Refining a minibinder against a Maribacter TetR family regulator

The target was a TetR family transcriptional regulator from an unclassified Maribacter, possibly a single domain of it. The site was a largely helical surface with flanking loops, combining hydrophobic side chains with several aspartates.

Target sequence: MSRKKEYVEDLVVEKAMHTFWANGFSCTSVRLLEKEMGINQFSIYSSFGSKNGLFLEVLKKYKSHIKATFLKDLLYSKGHLDDLRFFLLAYGHGIQSGENPYGCLMMNTGMEVGEKDPEIAIEIDNHFAFLRKTFYDLFEKIKFNEELPIQFDSVKYAAYLLGSIQGLSLFAKNHSIKAVDDYIDTVMSNFK

Starting binder, with two contacting helices and a C-terminal tail: MSLSEYFEEAFRRFLEERGLPADRLRSSSLARRFSRYTRSILDYFREESRRSGSGRKPLFPFL

A model of the two together, with the target as the first chain:
């Protein structure tokens, strides 16, 4: 695939992502996708196979976007509790400075389609498993650096951290800076 | 207050709450580690603002 074609496909998938994120899978028609992506139905089916195939690419793009933009700093962390605190501060205040009337694409998709579409369900599971793995690996590095005890249950606390970050996402939208900082401090106090 | 100014204040408060000297730690490895995380967010907003082109506030994805 030429560089020019790859660039065009990246742009149209990003437009599709925003469309699905705003409307949900079921309520996004191919006609709406044509309008928002700026390409015709033949091009959509030729490149992506189906609306379902396009949506799977959208979910992969959502995950890749998160990974490449701000989760990468945790992936490449050398394993310090302050790195996690700094991530939570940056993420929580990022939510307050950005806009997101739609919520989490992955969580919303999981609630909308559930087990009715196995390929979509697998992609959702892969996303949250990837997040838990990222946090697990971070905690193992922190234990290696002796900032947490060797018996610290990194599996249990990776799940806890994921839930806490999801809570932070919703909490930060509607609460003061002080409240968000206090929430983050409280979350961090549990890693001992 | 801009997001950048906000992050500078957040780091200042982080140091103050721990009794650490903000002016002596500005170029420390701790400051560089904090800056890595906040810069990722600032770069995200800068890039998304360029792509949107409409003047709309860019979307910030939830994990």
């Amino acid at each position: 695939m030429s560089r020019k074609k790859e660039y065009v496909e990246d742009l149209v998938v990003e437009k599709a992502m925003h469309t699905f994120w705003a409307n949900g899978f079921s309520c996004t028609s191919v006609r709406l996708l044509e309008k928002e992506m700026g390409i015709n139905q033949f091009s959509i089916y030729s490149s992506f196979g189906s609306k379902n195939g396009l949506f799977l690419e959208v979910l992969k793009k959502y995950k890749s976007h998160i990974k490449a933009t701000f989760l990468k700093d945790l992936l490449y962390s050398k394993g310090h509790l302050d790195d996690l605190r700094f991530f939570l501060l940056a993420y929580g205040h990022g939510i307050q400075s950005g806009e997101n009337p739609y919520g989490c694409l992955m969580m919303n998709t999981g609630m909308e389609v559930g087990e009715k579409d196995p390929e979509i369900a697998i992609e959702i599971d892969n996303h949250f498993a990837f997040l838990r793995k990222t946090f697990y690996d971070l905690f193992e590095k922190i234990k290696f650096n002796e900032e947490l005890p060797i018996q610290f249950d990194s599996v249990k606390y990776a799940a806890y951290l994921l839930g806490s970050i999801q809570g932070l996402s919703l909490f930060a939208k509607n609460h003061s800076i002080k409240a968000v900082d206090d929430y983050i401090d409280t979350v961090m106090s549990n890693f001992k | 207050m801009s997001l950048s100014e906000y992050f500078e204040e957040a780091f200042r408060r982080f140091l103050e709450e721990r009794g650490l000297p903000a002016d002596r730690l500005r170029s420390s490895s701790l400051a560089r580690r904090f800056s890595r995380y906040t810069r990722s967010i600032l770069d995200y907003f800068r890039e998304e603002s360029r792509r949107s082109g409409s003047g709309r506030k860019p979307l910030f994805p939830f994990l």

All structures and binding changes here were computed, not measured. Each step mutated the parent, the best design up to that point. Throughout, mutated residues belong to the binder and the partners they touch belong to the target.

The first step put threonine in place of Ser2, leucine in place of Phe60 and alanine in place of Phe62. Ser2 had no steady partner, while the tail's Phe60 lay against Phe70, Tyr91 and Ile95, and Phe62 reached Ile95, Cys104 and Ser169. Computationally, this binder bound comparably to the parent, which was retained. The smaller residues shed side-chain contacts but kept their backbone hydrogen bonds, which may have mattered more than the rings.

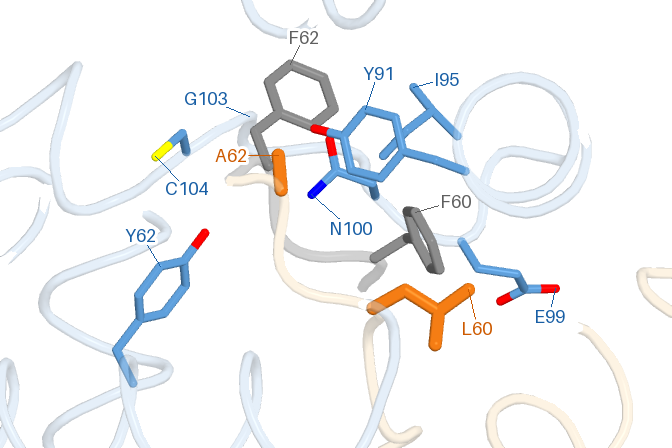
Alanine in place of Phe62 and leucine in place of Phe60 near target Tyr62, Ile95 and Cys104, with old side chains gray, new ones orange and target residues blue. Throughout, dashed lines are the polar contacts of just the one model drawn; the text counts only contacts that most of the models share.

Next came arginine in place of Glu17, which sat near the like-charged Asp185, and alanine in place of Pro58, whose backbone bonded to Glu99. The predicted result was a large setback, with no reliable binding position. Arginine should suit an acidic neighbor, so suspicion fell on losing the proline that stiffened the tail.

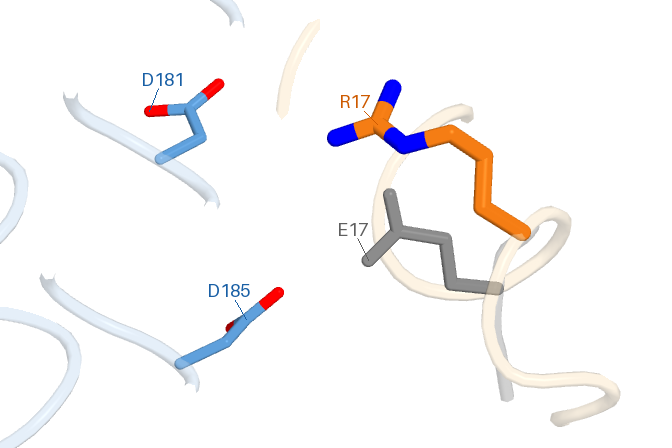
Arginine in place of Glu17, overlaid on the parent's pose, near target Asp181 and Asp185.

Methionine in place of Phe34 came with threonine in place of Phe60 and arginine in place of Leu63. Phe34 had rested on Phe86, Phe60 on Phe70, and Leu63 among Ile66, Tyr91, Leu131 and Ile165. The model suggested that these mutations severely hindered recognition, and it could not place the binder confidently. A charge in Leu63's oily pocket was a plausible cause.

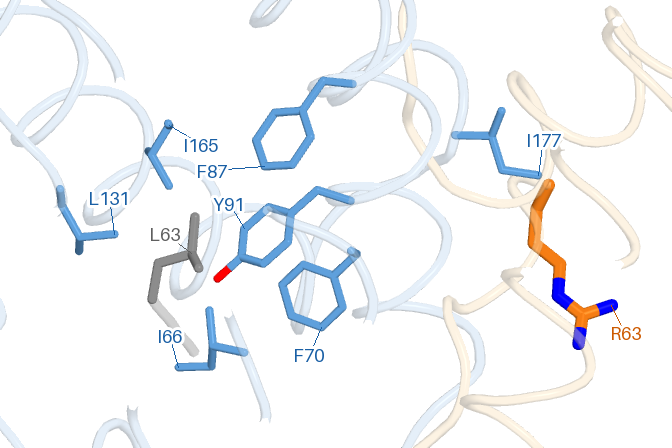
Arginine in place of Leu63, overlaid on the parent's pose, among target Ile66, Tyr91, Leu131 and Ile165.

Methionine in place of Phe34 returned with isoleucine in place of Leu30, glycine in place of Ser40 and tyrosine in place of Lys57. Leu30 and Phe34 shared Phe86, Ser40 hydrogen-bonded to Lys72 and Asp73, and Lys57 grazed Glu99. The predicted hold became far looser, and the arrangement uncertain. Disturbed packing around Phe86 or a glycine-weakened helix could have been responsible.

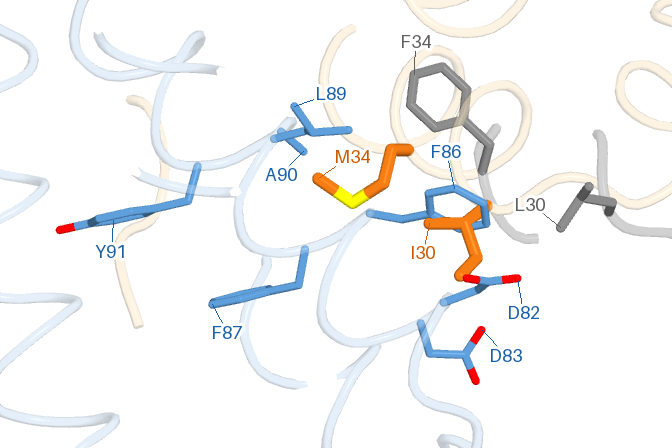
Methionine in place of Phe34 and isoleucine in place of Leu30, overlaid on the parent's pose, around target Phe86.

The next step examined histidine in place of Arg18, arginine in place of Glu48, leucine in place of Pro61 and tyrosine in place of Phe62. Arg18 and Glu48 faced like charges, Arg85 and Glu14 respectively; Pro61 nestled against Trp21 and Ile66, and Phe62 against Cys104. Predicted binding was greatly diminished, with no dependable complex. A distorted tail may have outweighed any relief of repulsion.

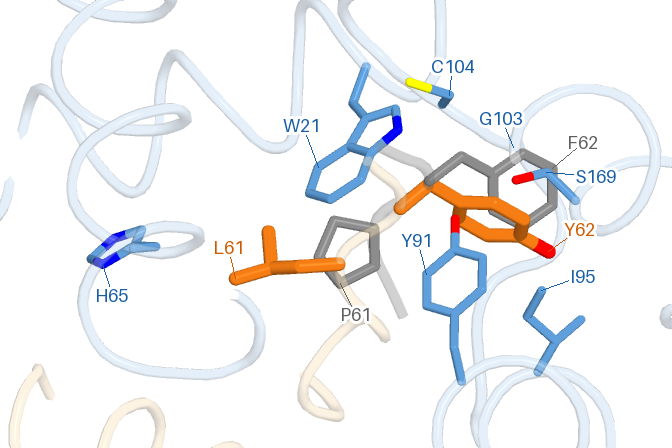
Tyrosine in place of Phe62 and leucine in place of Pro61 near target Trp21, His65 and Cys104.

The second helix then received isoleucine in place of Tyr37, histidine in place of Ile41 and valine in place of Phe45. Tyr37 had spanned Asp73, Asp83, Phe86 and Phe87, Ile41 had touched Phe70 and Ala90, and Phe45 had covered Gly94. Computationally, this binder compared very unfavorably with the parent and found no settled position. Losing the tyrosine's broad packing and putting a polar ring beside Phe70 were both possible costs.

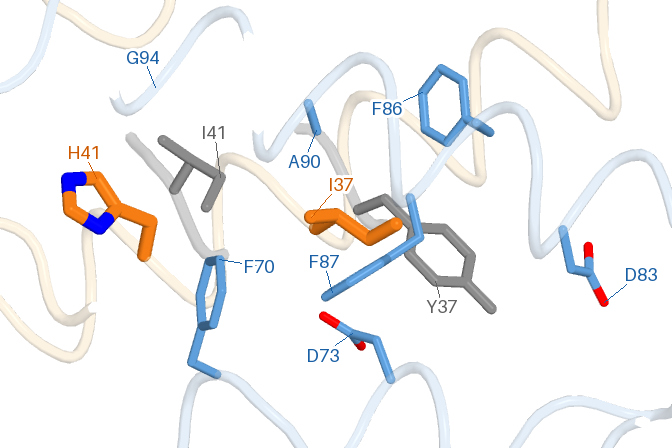
Isoleucine in place of Tyr37 and histidine in place of Ile41 near target Phe70, Asp73 and Phe86.

Serine in place of Arg33 joined alanine in place of Pro58 and methionine in place of Phe62. Arg33 had formed a salt bridge with Asp83, while the tail residues had met Glu99 and Cys104, respectively. In sum, the prediction was a major setback, without a trustworthy structure. Serine could not supply that salt bridge, and the loss of Pro58 was again suspect.

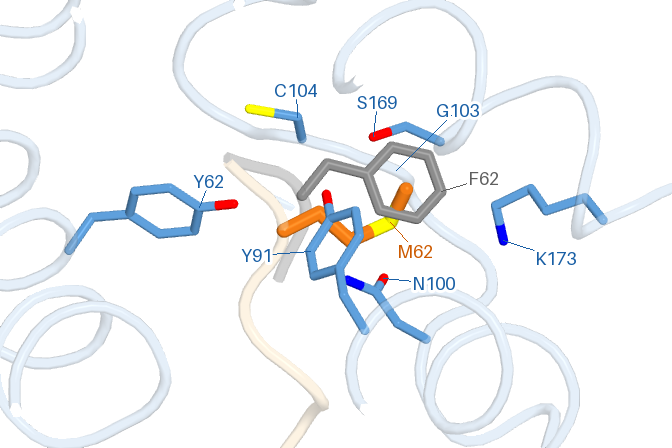
Methionine in place of Phe62 near target Tyr62, Cys104 and Ser169.

Arginine in place of Glu17 was then combined with alanine in place of Ser4 and methionine in place of Phe45. Glu17 had faced Asp185, Ser4 had no steady contact, and Phe45 had lain over Gly94, Ser97 and Gly98. The model suggested enhanced recognition, and this design became the parent. Arg17 formed salt bridges with Asp182 and Asp185, while Met45 touched Glu99. Turning repulsion into attraction probably helped, which pointed further toward the loss of Pro58 as the earlier problem.

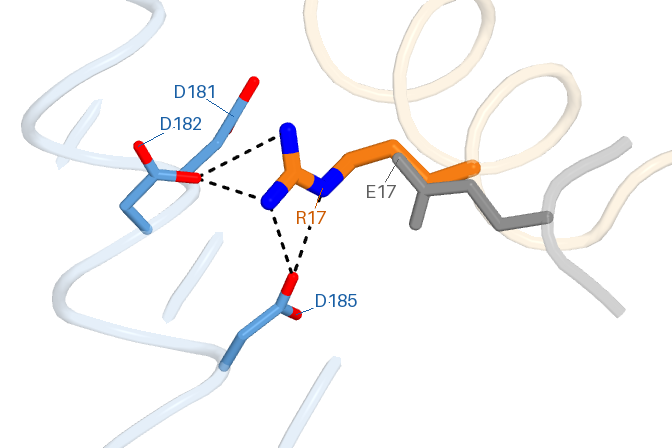
Arginine in place of Glu17 beside target Asp181, Asp182 and Asp185.

Lysine in place of Arg33 and arginine in place of Tyr37 followed, at positions that both contacted Asp83 and Phe86. They left the predicted hold much looser, with no clear docking arrangement. Since lysine preserved the charge, exchanging the tyrosine ring for a flexible cation seemed the likelier cause.

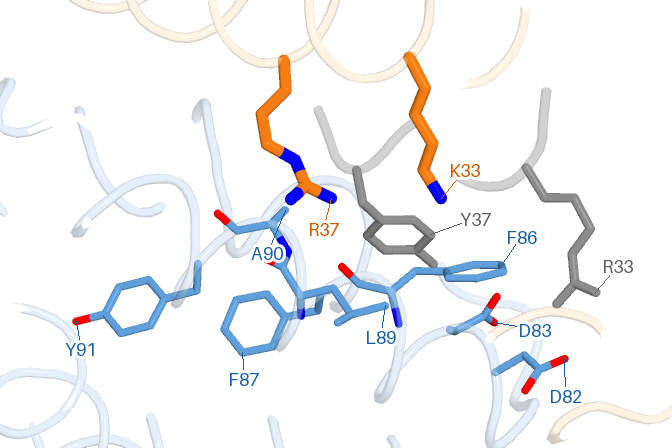
Arginine in place of Tyr37 and lysine in place of Arg33, overlaid on the parent's pose, near target Asp83 and Phe86.

Another step tested leucine in place of Phe14, valine in place of Tyr37, arginine in place of Met45 and methionine in place of Arg56. Phe14 had touched Arg85, Phe86 and Leu89; Tyr37, Asp73 and Phe86 among others; Met45, Glu99; and Arg56, His18. Computed binding fell sharply. Val37 reached only Asp73 and Leu14 lost Arg85, and a new salt bridge from Arg45 to Glu99 apparently could not compensate.

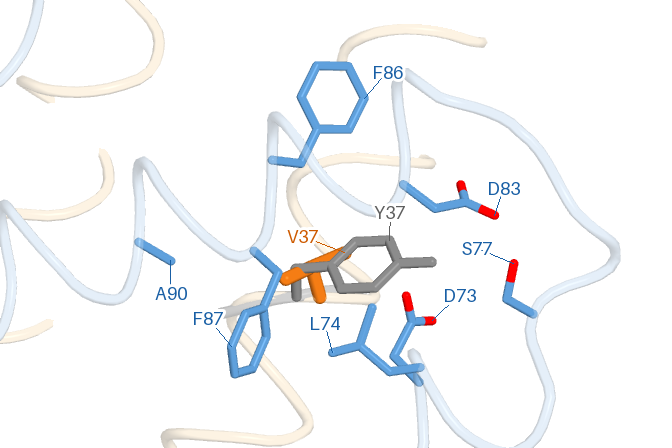
Valine in place of Tyr37 near target Asp73, Asp83, Phe86 and Phe87.

Aspartate in place of Arg33, methionine in place of Phe34 and phenylalanine in place of Tyr37 came next. All three originals lay against Phe86, and Arg33 also paired with Asp83. Computationally, the variant bound far less favorably than the parent, and its placement was unreliable. Aspartate probably repelled Asp83, so this said little about the tyrosine's hydroxyl alone.

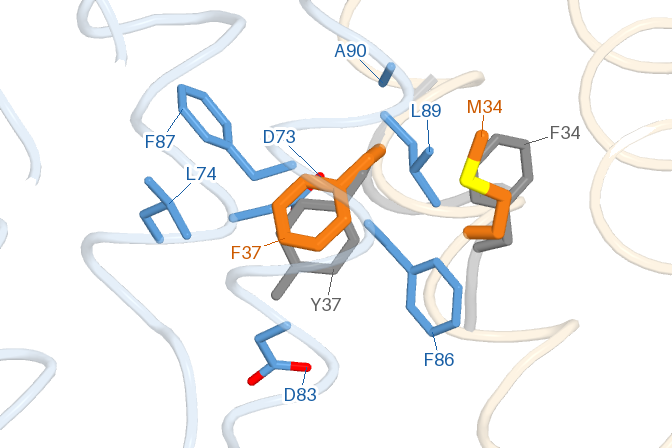
Phenylalanine in place of Tyr37 and methionine in place of Phe34 near target Asp83, Phe86 and Leu89.

Valine in place of Ile41 was paired with leucine in place of Phe60. Ile41 had touched Thr69 and Phe70, and Phe60 had touched Phe70, Tyr91, Gly94 and Ile95. The predicted outcome was an improvement, and both mutations passed into the new parent. Each smaller residue still met Phe70, and the binder's Phe34 gained Leu89. The helix and tail may have seated more comfortably, although the contacts did not clearly explain the gain.

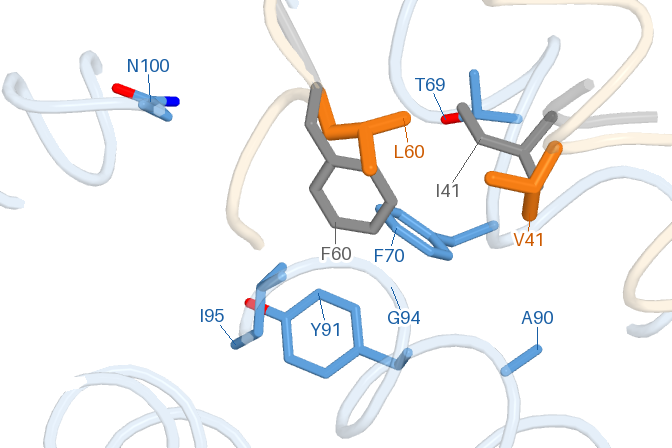
Leucine in place of Phe60 and valine in place of Ile41 around target Phe70 and Gly94.

Then came valine in place of Phe34, isoleucine in place of Leu59 and alanine in place of Leu60. The originals had covered Phe86 and Leu89, Trp21 and Tyr102, and Phe70 and Gly94, respectively. The model suggested badly impaired recognition and gave no convincing complex. Perhaps too much hydrophobic surface had been removed.

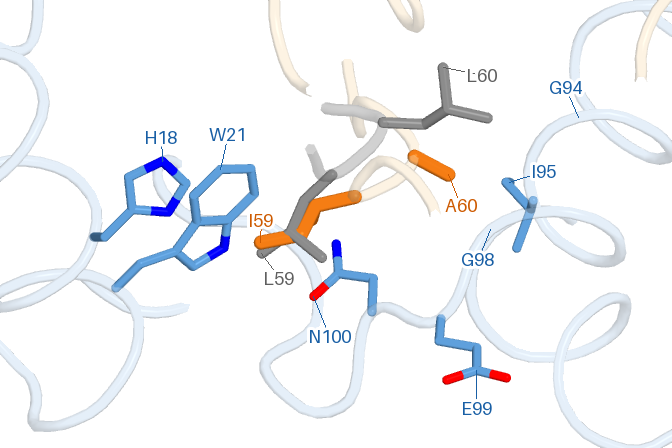
Alanine in place of Leu60 and isoleucine in place of Leu59 near target Trp21, Gly94 and Asn100.

Alanine in place of Leu25, a loop residue without a steady partner, accompanied alanine in place of Phe62, which contacted Ile95, Cys104 and Ser169. The predicted hold was far looser, with no well-defined position. Because Ala62 had been tolerated earlier, Leu25 may have been supporting the binder's own fold, something the interface contacts could not show.

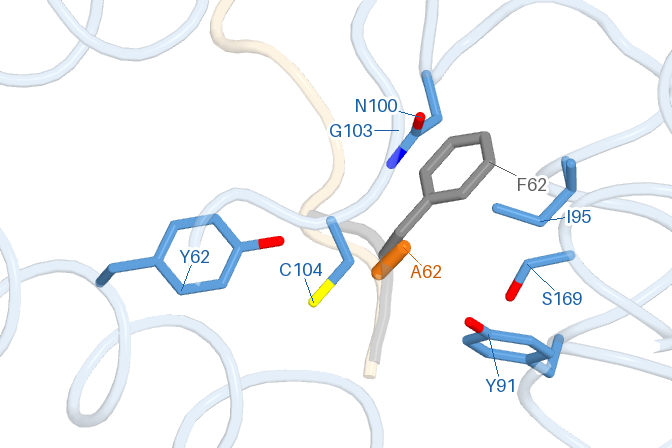
Alanine in place of Phe62 near target Ile95, Cys104 and Ser169.

The following step examined glutamate in place of Arg17, isoleucine in place of Arg33, lysine in place of Arg51 and glutamate in place of Phe62. The arginines had paired with Asp182 and Asp185, with Asp83, and with Glu14, respectively, while Phe62 had touched Ile95 and Cys104. Predicted binding dropped steeply, and no credible arrangement emerged. Removing positive charge opposite the aspartates was a likely contributor.

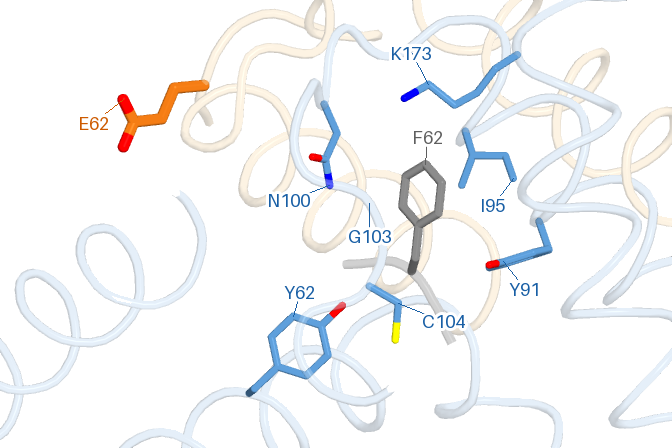
Glutamate in place of Phe62, overlaid on the parent's pose, near target Ile95, Cys104 and Lys173.

Methionine in place of Leu30, valine in place of Glu48 and arginine in place of Phe62 altered residues facing Phe86, Glu14 and Cys104, respectively. Computationally, this binder compared very poorly with the parent. Met30 kept Phe86, Val48 made no steady contact, and Arg62 kept Cys104 but lost Ser169 and Lys173. Partly burying a charge may have been costly, though the contacts left the size of the drop unexplained.

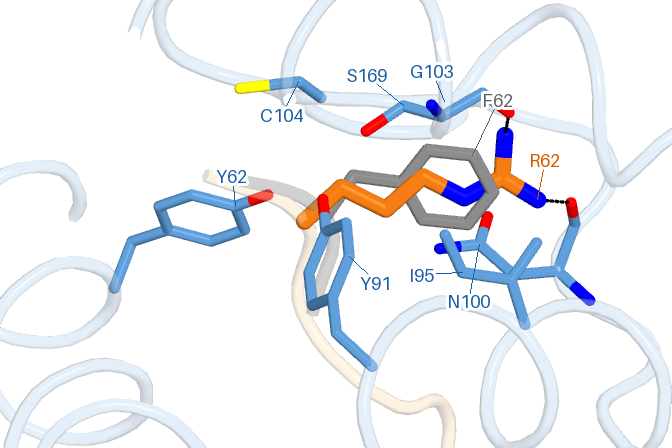
Arginine in place of Phe62 near target Ile95, Gly103 and Cys104.

Lysine in place of Arg33, the partner of Asp83, was next combined with alanine in place of Phe62, the neighbor of Ile95 and Cys104. The prediction amounted to a neutral change, so the parent stayed. Lys33 kept the salt bridge and Ala62 kept the backbone bond to Tyr62, apparently preserving what mattered at each position.

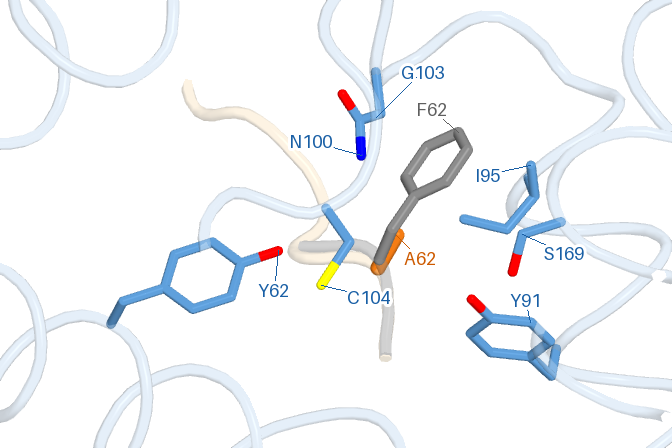
Alanine in place of Phe62 beside target Tyr62 and Cys104.

Lysine in place of Arg33 and alanine in place of Phe62 were tried again, now with alanine in place of Tyr6, which lay on Ser97 and Ile177, and glutamine in place of Glu48, which faced Glu14. The model suggested enhanced recognition, and all four were kept. Ala6 and Gln48 only brushed the target, and the binder's Phe11 gained Phe86. The comparison with the preceding step implicated one or both added mutations, perhaps through relief of the glutamate repulsion.

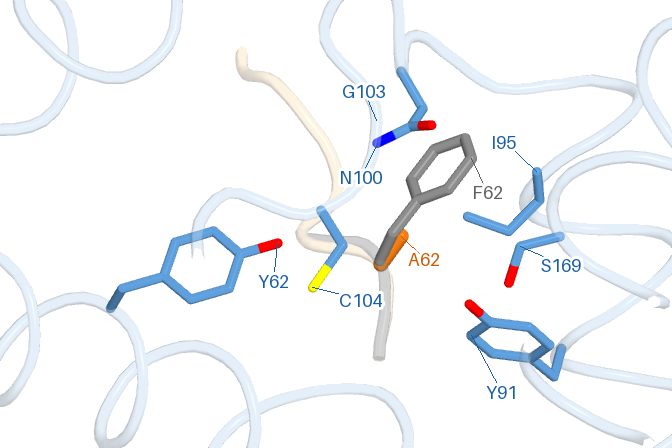
Alanine in place of Phe62 near target Tyr62, Gly103 and Cys104.

That design was the best overall, with a confidently modelled interface and far better predicted binding than the start. It carried Ala4, Ala6, Arg17, Lys33, Val41, Met45, Gln48, Leu60 and Ala62.

Final sequence: MSLAEAFEEAFRRFLERRGLPADRLRSSSLARKFSRYTRSVLDYMREQSRRSGSGRKPLLPAL

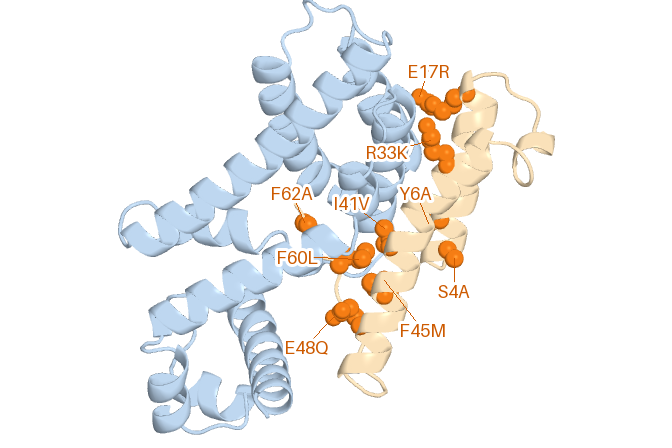
The whole final complex, with the target pale blue, the binder pale orange and side chains differing from the start as orange spheres.

The predictions favored a binder that surrounded the target's Phe86 with hydrophobic side chains, notably Phe14, Phe34 and Tyr37, and offered positive charges to its aspartates: arginine at binder position 17, and lysine or arginine at 33. Medium-sized aliphatic residues at 41 and 60 suited the target's Phe70. The binder's tail was anchored by backbone hydrogen bonds and by Leu63 in a hydrophobic pocket, while alanine sufficed at 62 and neutral glutamine suited 48.

The predictions argued against acidic residues facing the target's aspartates, charges at binder positions 62 and 63, and replacing the binder's Leu25, Pro58, Pro61, Phe34 or Tyr37. Because every mutation was tested alongside others, these remained inferences.